The target is the ferrous iron transporter FeoA-like domain-containing protein of Kandleria vitulina.

Target sequence: MNMMPINLCHENEVVTVRKIKGKDLIRNHLNELGFVEGSTVKVVSKSGNSVILQVKESRVALDATMAKRVLV

Starting antibody Fv, with its heavy and light chains each numbered sequentially: VH: QVQLQESGPGLVKPSETLSLTCTVSGGSILSRSSALGWIRQPPGKGLEWIGSIYASGITSYNPSLKSRVTISVDTSKNQFSLKMNSMTAADTAVYYCARLELIVDDDDDSDMGYAIDYWGQGTLVTVSS VL: QSALTQPPSVSGAPGQRVAISCTGSSADVENLDDIHWYQQLPRTAPKLLIYGASKRASGVPDRFSGSQSGTSASLVITGLQPEDEADYFCQSWDSNNLILVFGTGTKVTVL

The two are predicted to dock like this:
């Protein structure tokens, strides 16, 4: 296994989503925000326990409870 | 097979800085799913996590120690290090370096976490007063 | 800071079953992250025994098993052997705060 939670990535990293961890509701929510396997995501900035991510044309803020579920 | 070996002084004077190095052999020092850590154990007592450094270079430290701890990695030498300032008698312990691996359960839900898959043999650090 | 509580000691005769609990007690933790278990034989470094709550590390005999539910985990040793006399530690990783937490440790004595 060669993955890490996206909230452990450095600012300005560009990563590819490898897996989304979570129950159906949480997985579907992250999928609707654009986090699906194979998606490219940029780590724009980090503040406290939150990360701002660029997914396609949108910037999305995730707290640690959600960001940790995005494995890259 | 991956092996870890601590090196550094066994005796430190009060108020001075502890500096330990861990050399990793038999594999790469960090993969994307791994992290490197330091743990200590006072004689006859339990295990205390000091801190970790992740593949990205992000560090995390035990809140009770964070003001005086620094962990760094030198990938060119397959080594990582611990510096701990302001040592006291309470810091006398066996110090272990460790490699951590991310465990991800495929079965559903949010359960995942780092486990320690390799430990160094440990080095006793005594703080003489 | 999260804490994991274990009984200080348990004992059993050879061939018997012993169980070691590992319980999260912090008000900040609603669900226990995956628990891993380590065996520390006298005067040696710990080694990984059980990971991901229930998976045995390479070379670990079938008599060691782990389980986890809610805020508690358990390590069970069946068919207790003299060489199982050791200290046992549970461990979790707080994924929200990036903190590694060890249990208080349990000494297993074989009578």
């Amino acid at each position: 296994m060669n993955m890490m939670p996206i909230n452990l990535c450095h600012e300005n990293e560009v990563v590819t989503v490898r897996k989304i961890k979570g129950k159906d509701l949480i997985r579907n929510h992250l999928n609707e925000l654009g986090f699906v396997e194979g998606s490219t995501v940029k780590v724009v900035s980090k503040s406290g326990n939150s990360v701002i991510l660029q997914v396609k044309e949108s910037r999305v803020a995730l707290d640690a409870t959600m960001a940790k579920r995005v494995l890259v | 097979q991956v092996q870890l070996q601590e090196s550094g002084p066994g005796l430190v004077k009060p108020s001075e800085t502890l500096s330990l190095t861990c050399t990793v052999s038999g594999g790469s020092i960090l993969s994307r799913s791994s992290a490197l850590g330091w743990i200590r154990q006072p004689p006859g007592k339990g295990l205390e996590w000091i801190g970790s450094i992740y593949a990205s270079g992000i560090t995390s430290y035990n809140p009770s120690l964070k003001s005086r701890v620094t962990i760094s990695v030198d990938t060119s030498k397959n080594q990582f290090s611990l510096k701990m300032n302001s040592m006291t008698a309470a810091d006398t312990a066996v110090y272990y370096c460790a490699r951590l691996e991310l465990i991800v359960d495929d079965d559903d839900d949010s359960d995942m976490g780092y486990a320690i898959d390799y430990w160094g043999q440990g080095t006793l650090v005594t703080v003489s007063s | 800071q999260s804490a994991l509580t274990q009984p200080p000691s348990v004992s059993g005769a050879p061939g018997q079953r012993v169980a070691i609990s590992c319980t999260g007690s912090s008000a900040d933790v609603e669900n226990l992250d995956d628990i891993h278990w380590y065996q520390q034989l006298p005067r040696t470094a710990p080694k990984l025994l059980i990971y991901g709550a229930s998976k045995r590390a390479s070379g670990v005999p079938d008599r060691f098993s782990g389980s986890q539910s809610g805020t508690s985990a358990s390590l069970v040793i069946t068919g207790l052997q003299p060489e199982d006399e050791a200290d046992y530690f549970c461990q979790s990783w707080d994924s929200n705060n990036l903190i590694l937490v060890f249990g208080t440790g349990t000494k297993v004595t074989v009578l």

All structures and outcomes described here come from computational predictions, not from measurements.

The first variant carries heavy M112E and comes out behind the starting design in the prediction. Heavy Met112, in CDR-H3, lies against Pro5, Lys68 and Leu71 of the target, whereas glutamate only grazes target Lys21. Heavy Asp111 gains a salt bridge to target Lys68, but this apparently does not make up for removing a nonpolar side chain from a largely nonpolar patch. The starting sequence remains the working design.

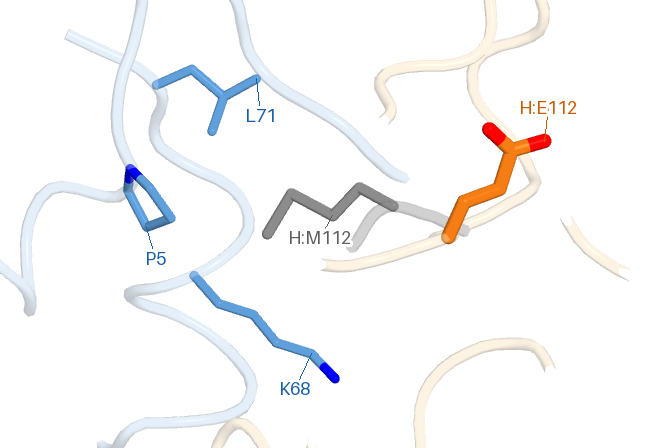
Heavy M112E beside target Pro5, Lys68 and Leu71, with the old side chain in gray, the new one in orange and target residues in blue. Throughout, dashed lines are the polar contacts of just the one model drawn; some don't hold up in repeat predictions, and the text doesn't count them.

Light N96R, in CDR-L3, is predicted to be beneficial. The asparagine's hydrogen bond to target Lys68 is lost, and the arginine rests against target Ala64. Lys68 now forms a salt bridge with light Asp33, while heavy Ile58 and Leu102 meet target Leu8 and Pro5, respectively. The benefit may therefore come partly from a better fit across the site. The mutation enters the working design.

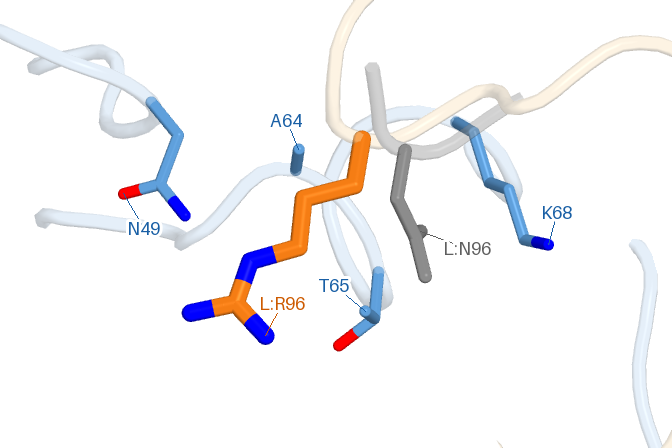
Light N96R with target Asn49, Ala64, Thr65 and Lys68.

The neighboring mutation light S95A comes out ahead and is also kept. Serine both touches target Lys68 and hydrogen bonds to it; alanine retains only the packing. Elsewhere, heavy Asp111 pairs with target Arg69, heavy Ser56 reaches target Met4, and heavy Met112 reaches target Lys21. The hydroxyl seems dispensable, perhaps because Lys68 already has an acidic partner.

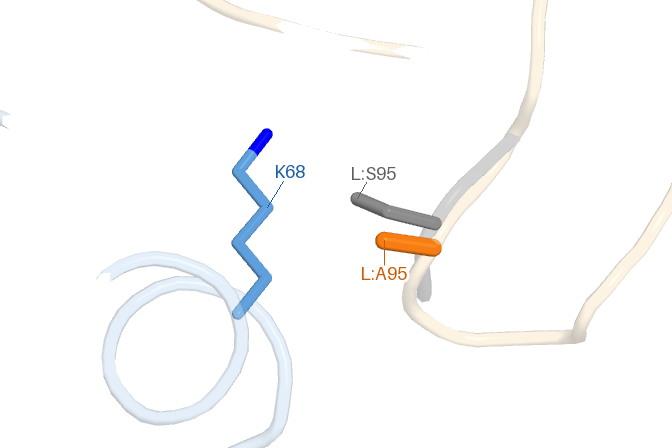
Light S95A next to target Lys68.

Together, heavy D108H and D109Q are predicted to be deleterious. Heavy Asp108 forms a salt bridge with target Arg27, although it sits near the like charge of target Asp24. Histidine replaces that bridge with packing on Arg27 and a main-chain hydrogen bond to target Gly22. Position 109 makes only glancing contact with either side chain. Losing negative charge beside a mostly basic stretch may be the cost, but the two mutations cannot be judged separately.

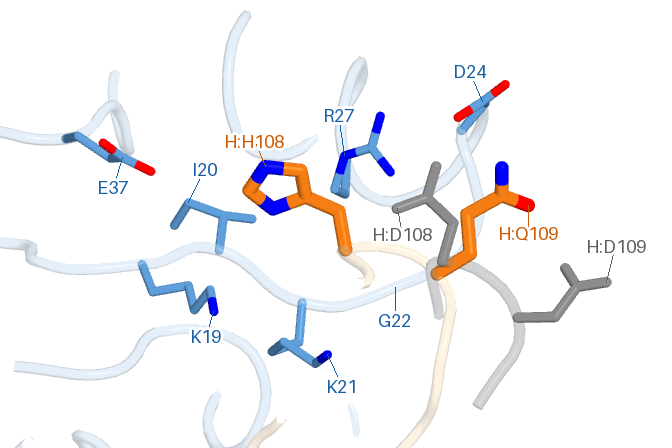
Heavy D108H and D109Q near target Lys21, Gly22, Asp24 and Arg27.

Heavy D109E is neutral in the prediction and is not adopted. Both acids merely brush target Lys23, so an extra methylene group, with the charge preserved, probably has little to act on.

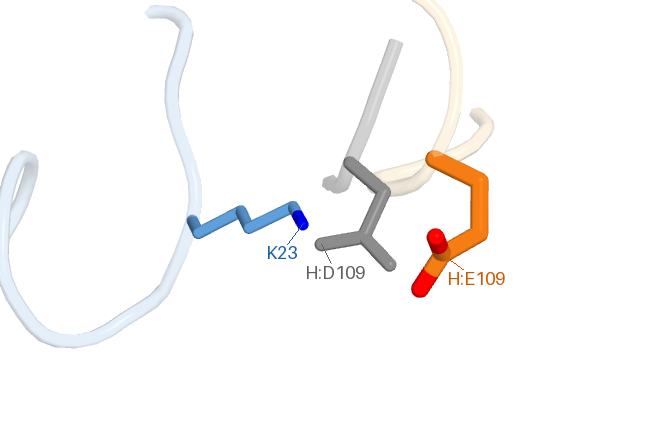
Heavy D109E beside target Lys23.

With heavy S33P, in CDR-H1, the variant falls far behind. The serine hydrogen bonds to the backbone of target Met1 and touches Asn2. Proline lies against target Met1, Asn2 and Met3, but it cannot donate a hydrogen bond. The adjacent heavy Arg32 also loses its hold on Asn2 and Met3, while gaining a salt bridge to target Glu13. The rigid ring probably alters how the loop receives the target's N-terminus.

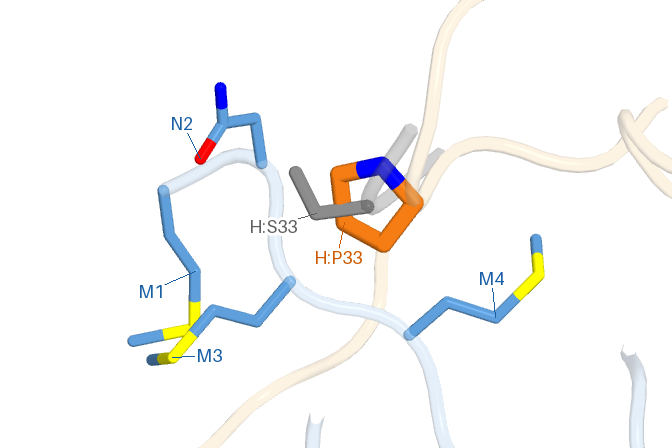
Heavy S33P with target Met1, Asn2, Met3 and Met4.

Combining heavy M112E with light L98K is predicted to be strongly deleterious. Heavy Glu112 forms a salt bridge with target Lys21 but gives up methionine's packing against Lys21, Lys68 and Leu71. Light Lys98 still touches target Leu8, as leucine does, yet brings a positive charge close to target Lys46. Both mutations put charge at nonpolar contacts, and either could contribute to the loss.

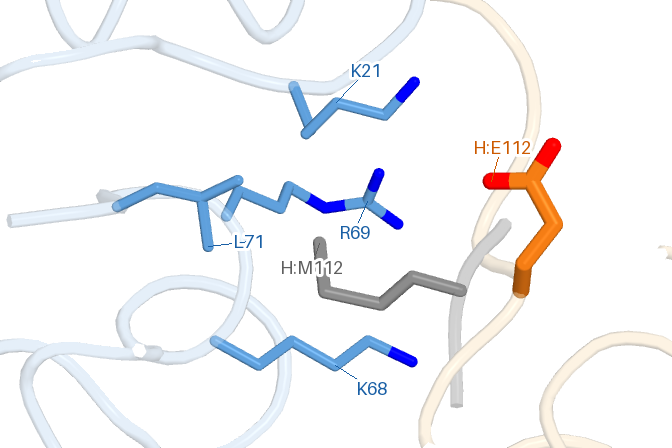
Heavy M112E among target Lys21, Lys68, Arg69 and Leu71.

Light L98Q, tested alone, comes out behind the working design. Glutamine stays in contact with target Leu8, but heavy Ile58 shifts from Leu8 to target His10, and the heavy chain loses some packing at target Met4 and Lys21. A polar amide is probably a poorer partner for Leu8 than another leucine, even when the contact survives.

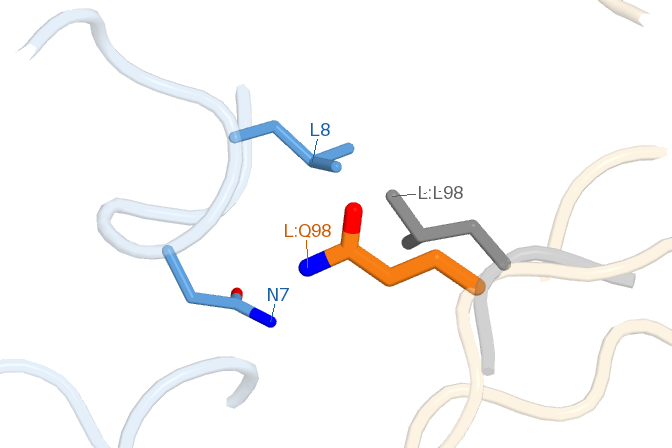
Light L98Q beside target Asn7 and Leu8.

The prediction places heavy L100R far behind. Neither leucine nor arginine makes a consistent target contact at this CDR-H3 position, so direct contacts do not explain the result. The salt bridge from heavy Asp111 to target Lys68 disappears, as does the packing of heavy Ser56 on target Met4, suggesting that the leucine supports the shape of the binding loops.

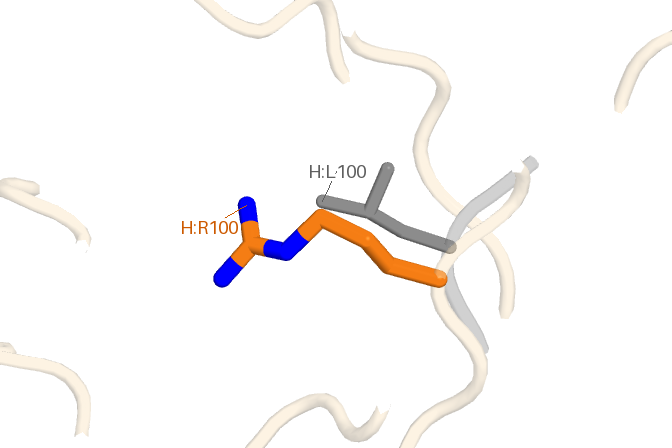
Heavy L100R, with no target residue near enough to be drawn.

A variant bearing heavy R32S and D108T trails by a wide margin. Heavy Arg32 stretches along target Asn2, Met3 and Met4 and hydrogen bonds to the backbone of Val72, thereby engaging both ends of the target chain. Serine makes additional hydrogen bonds to Asn2 but reaches none of the others. Heavy Thr108, meanwhile, loses the salt bridge to target Arg27 and finds no lasting substitute. The arginine's reach plausibly matters, although this pair does not isolate it.

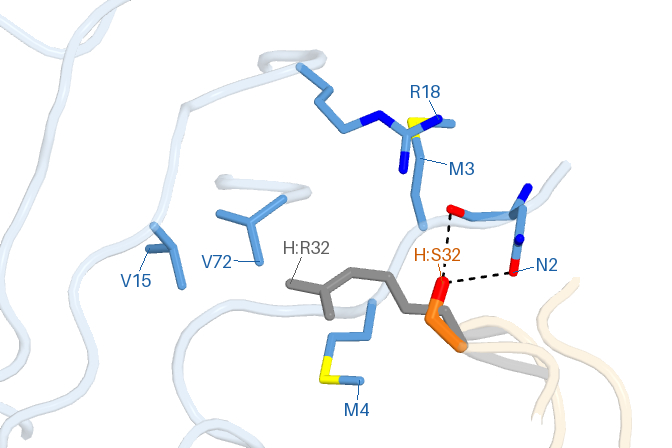
Heavy R32S with target Asn2, Met3, Met4, Arg18 and Val72.

Heavy S33H is predicted to be deleterious. Histidine preserves the hydrogen bond to the backbone of target Met1, but its packing moves from Asn2 to Met1. Keeping that bond may explain why it costs less than proline, while its bulk may explain why it does not match serine.

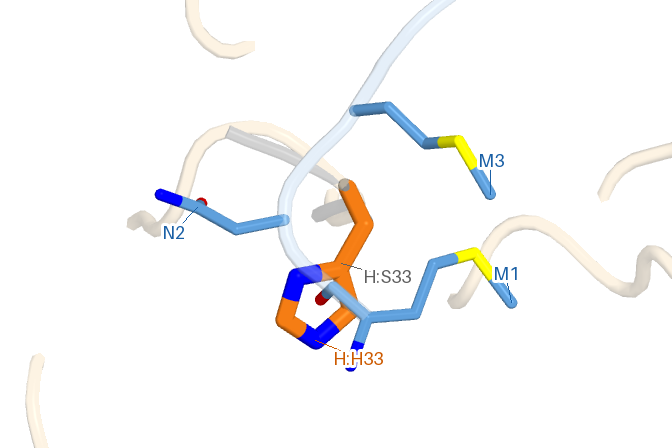
Heavy S33H beside target Met1, Asn2 and Met3.

Heavy S110G paired with light R96F comes out behind. Glycine removes the serine's hydrogen bond to target Lys21. In the current working design, light Arg96 touches target Asn49 and forms a salt bridge with Asp63; phenylalanine covers Asn49, Ala64 and Thr65 but cannot pair with the acid. The bridge from heavy Asp108 to target Arg27 is also lost. Added packing appears not to repay these polar interactions.

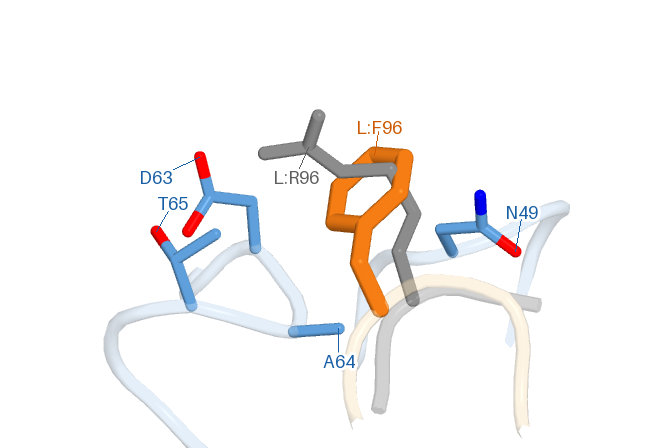
Light R96F with target Asn49, Asp63, Ala64 and Thr65.

Heavy D105E leaves the prediction essentially unchanged, and aspartate is retained. Either residue hydrogen bonds to target Lys21 through its own backbone, an interaction that should depend little on side-chain length. Heavy Asp108 loses its bridge to target Arg27 here without evident cost, a reason not to lean too heavily on that bridge in explaining other variants.

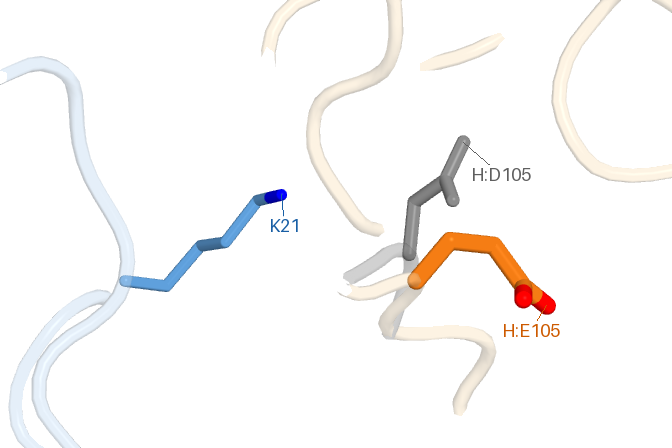
Heavy D105E next to target Lys21.

On its own, light R96Y is predicted to be deleterious. Tyrosine lies across target Asn49, Ala64 and Thr65 and adds a backbone hydrogen bond to Asn49, but the salt bridge to Asp63 is gone. With no accompanying mutation, this is clearer evidence that a positive charge suits the position better than an aromatic ring.

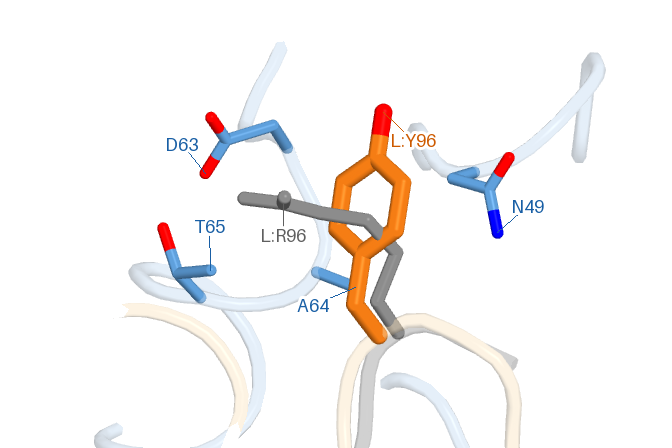
Light R96Y near target Asn49, Asp63, Ala64 and Thr65.

Introducing heavy S33I and S56T together puts the variant far behind. In CDR-H2, threonine reproduces the serine's packing on target Met4 and its hydrogen bonds with Leu8 and His10. Heavy Ile33, however, loses the bond to target Met1, and heavy Arg32 loses its backbone bond to target Asn2. Position 33 is the likelier cause, though an effect of the threonine cannot be excluded.

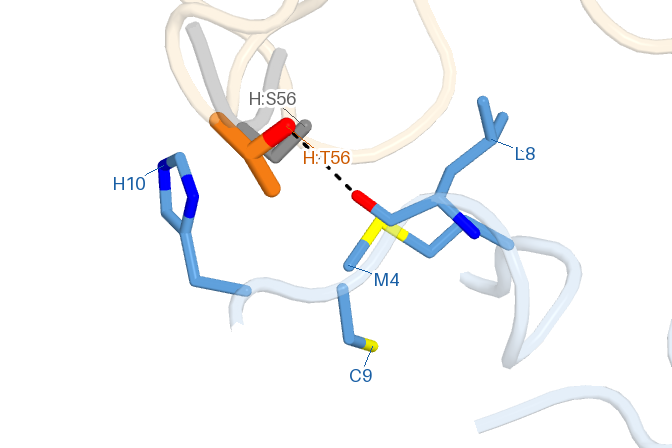
Heavy S56T with target Met4, Leu8, Cys9 and His10.

Heavy Y114T is strongly deleterious in the prediction. The CDR-H3 tyrosine rests against target Leu8, whereas the much shorter threonine keeps no stable contact. Heavy Ser33 also loses its hydrogen bond to target Met1, so the ring may help seat the target as a whole.

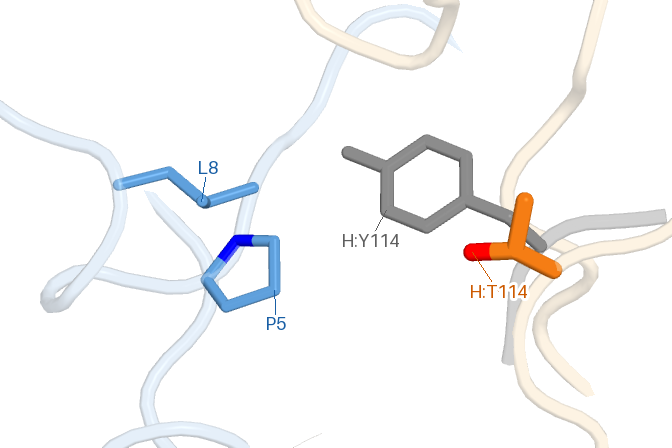
Heavy Y114T beside target Pro5 and Leu8.

The heavy S33F variant comes out far behind. Its bound arrangement is too uncertain for new contacts to be described. Phenylalanine is bulky and lacks the hydroxyl that bonds to target Met1, so the result is consistent with a need for a small polar residue here.

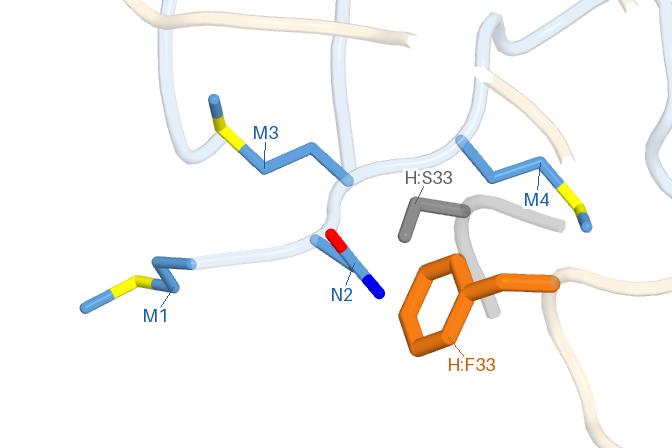
Heavy S33F with target Met1, Asn2, Met3 and Met4.

Heavy M112P together with light I99R is predicted to be beneficial, and both enter the working design. Proline gives up methionine's contact with target Lys68 but, unlike glutamate, keeps the packing against Lys21 and Leu71. Nearby, heavy Asp108 exchanges its salt bridge with target Arg27 for packing and bonds to the main chain of Gly22, while heavy Asp109 takes its place near target Asp24. Light position 99 has no persistent target contact before or after. Proline may stiffen CDR-H3 in a useful shape, or the arginine may act indirectly; neither can be credited alone.

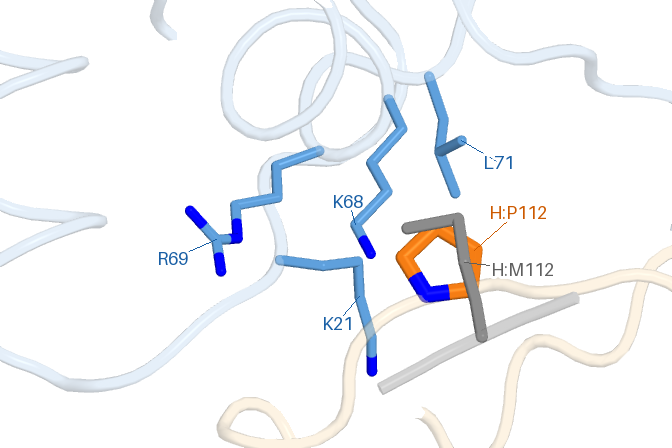
Heavy M112P among target Lys21, Lys68, Arg69 and Leu71.

This variant is the best design overall, carrying heavy M112P and light S95A, N96R and I99R. It comes out far ahead of the starting design, and its interface is predicted with confidence.

Final sequence: VH: QVQLQESGPGLVKPSETLSLTCTVSGGSILSRSSALGWIRQPPGKGLEWIGSIYASGITSYNPSLKSRVTISVDTSKNQFSLKMNSMTAADTAVYYCARLELIVDDDDDSDPGYAIDYWGQGTLVTVSS VL: QSALTQPPSVSGAPGQRVAISCTGSSADVENLDDIHWYQQLPRTAPKLLIYGASKRASGVPDRFSGSQSGTSASLVITGLQPEDEADYFCQSWDARNLRLVFGTGTKVTVL

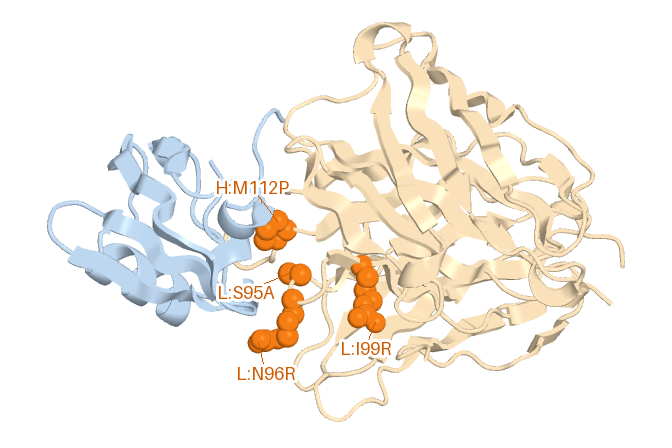
The final complex, with the target in pale blue, the binder in pale orange and the side chains that differ from the start as orange spheres.

Against this target, the predictions favor a nonpolar and aromatic cluster around target Leu8, supplied by heavy Tyr54, Ile58 and Tyr114 and light Leu98. Further nonpolar side chains extend it: heavy Leu102 on target Pro5, and heavy Val104 and Pro112 on target Lys21 and Leu71. At the target's N-terminus, they favor a small hydrogen-bonding serine at heavy 33 and probably the long arginine at heavy 32, with heavy Ser56 bonding to target Leu8 and His10 nearby.

Around this core, the favored charges complement the target's. Heavy Asp111 pairs with target Lys68 and Arg69, light Asp33 with Lys68, heavy Asp109 with Arg27, and light Arg96 with Asp63. Alanine suffices at light 95. The CDR-H3 backbone holds target Lys21 and Gly22, and either acid is tolerated at heavy 105 and 109.

The predictions disfavor bulk or proline at heavy 33, a polar residue at light 98, glutamate at heavy 112, a short side chain at heavy 114 and an aromatic ring in place of light Arg96. They also disfavor arginine at heavy 100, where leucine appears to matter without steadily touching the target.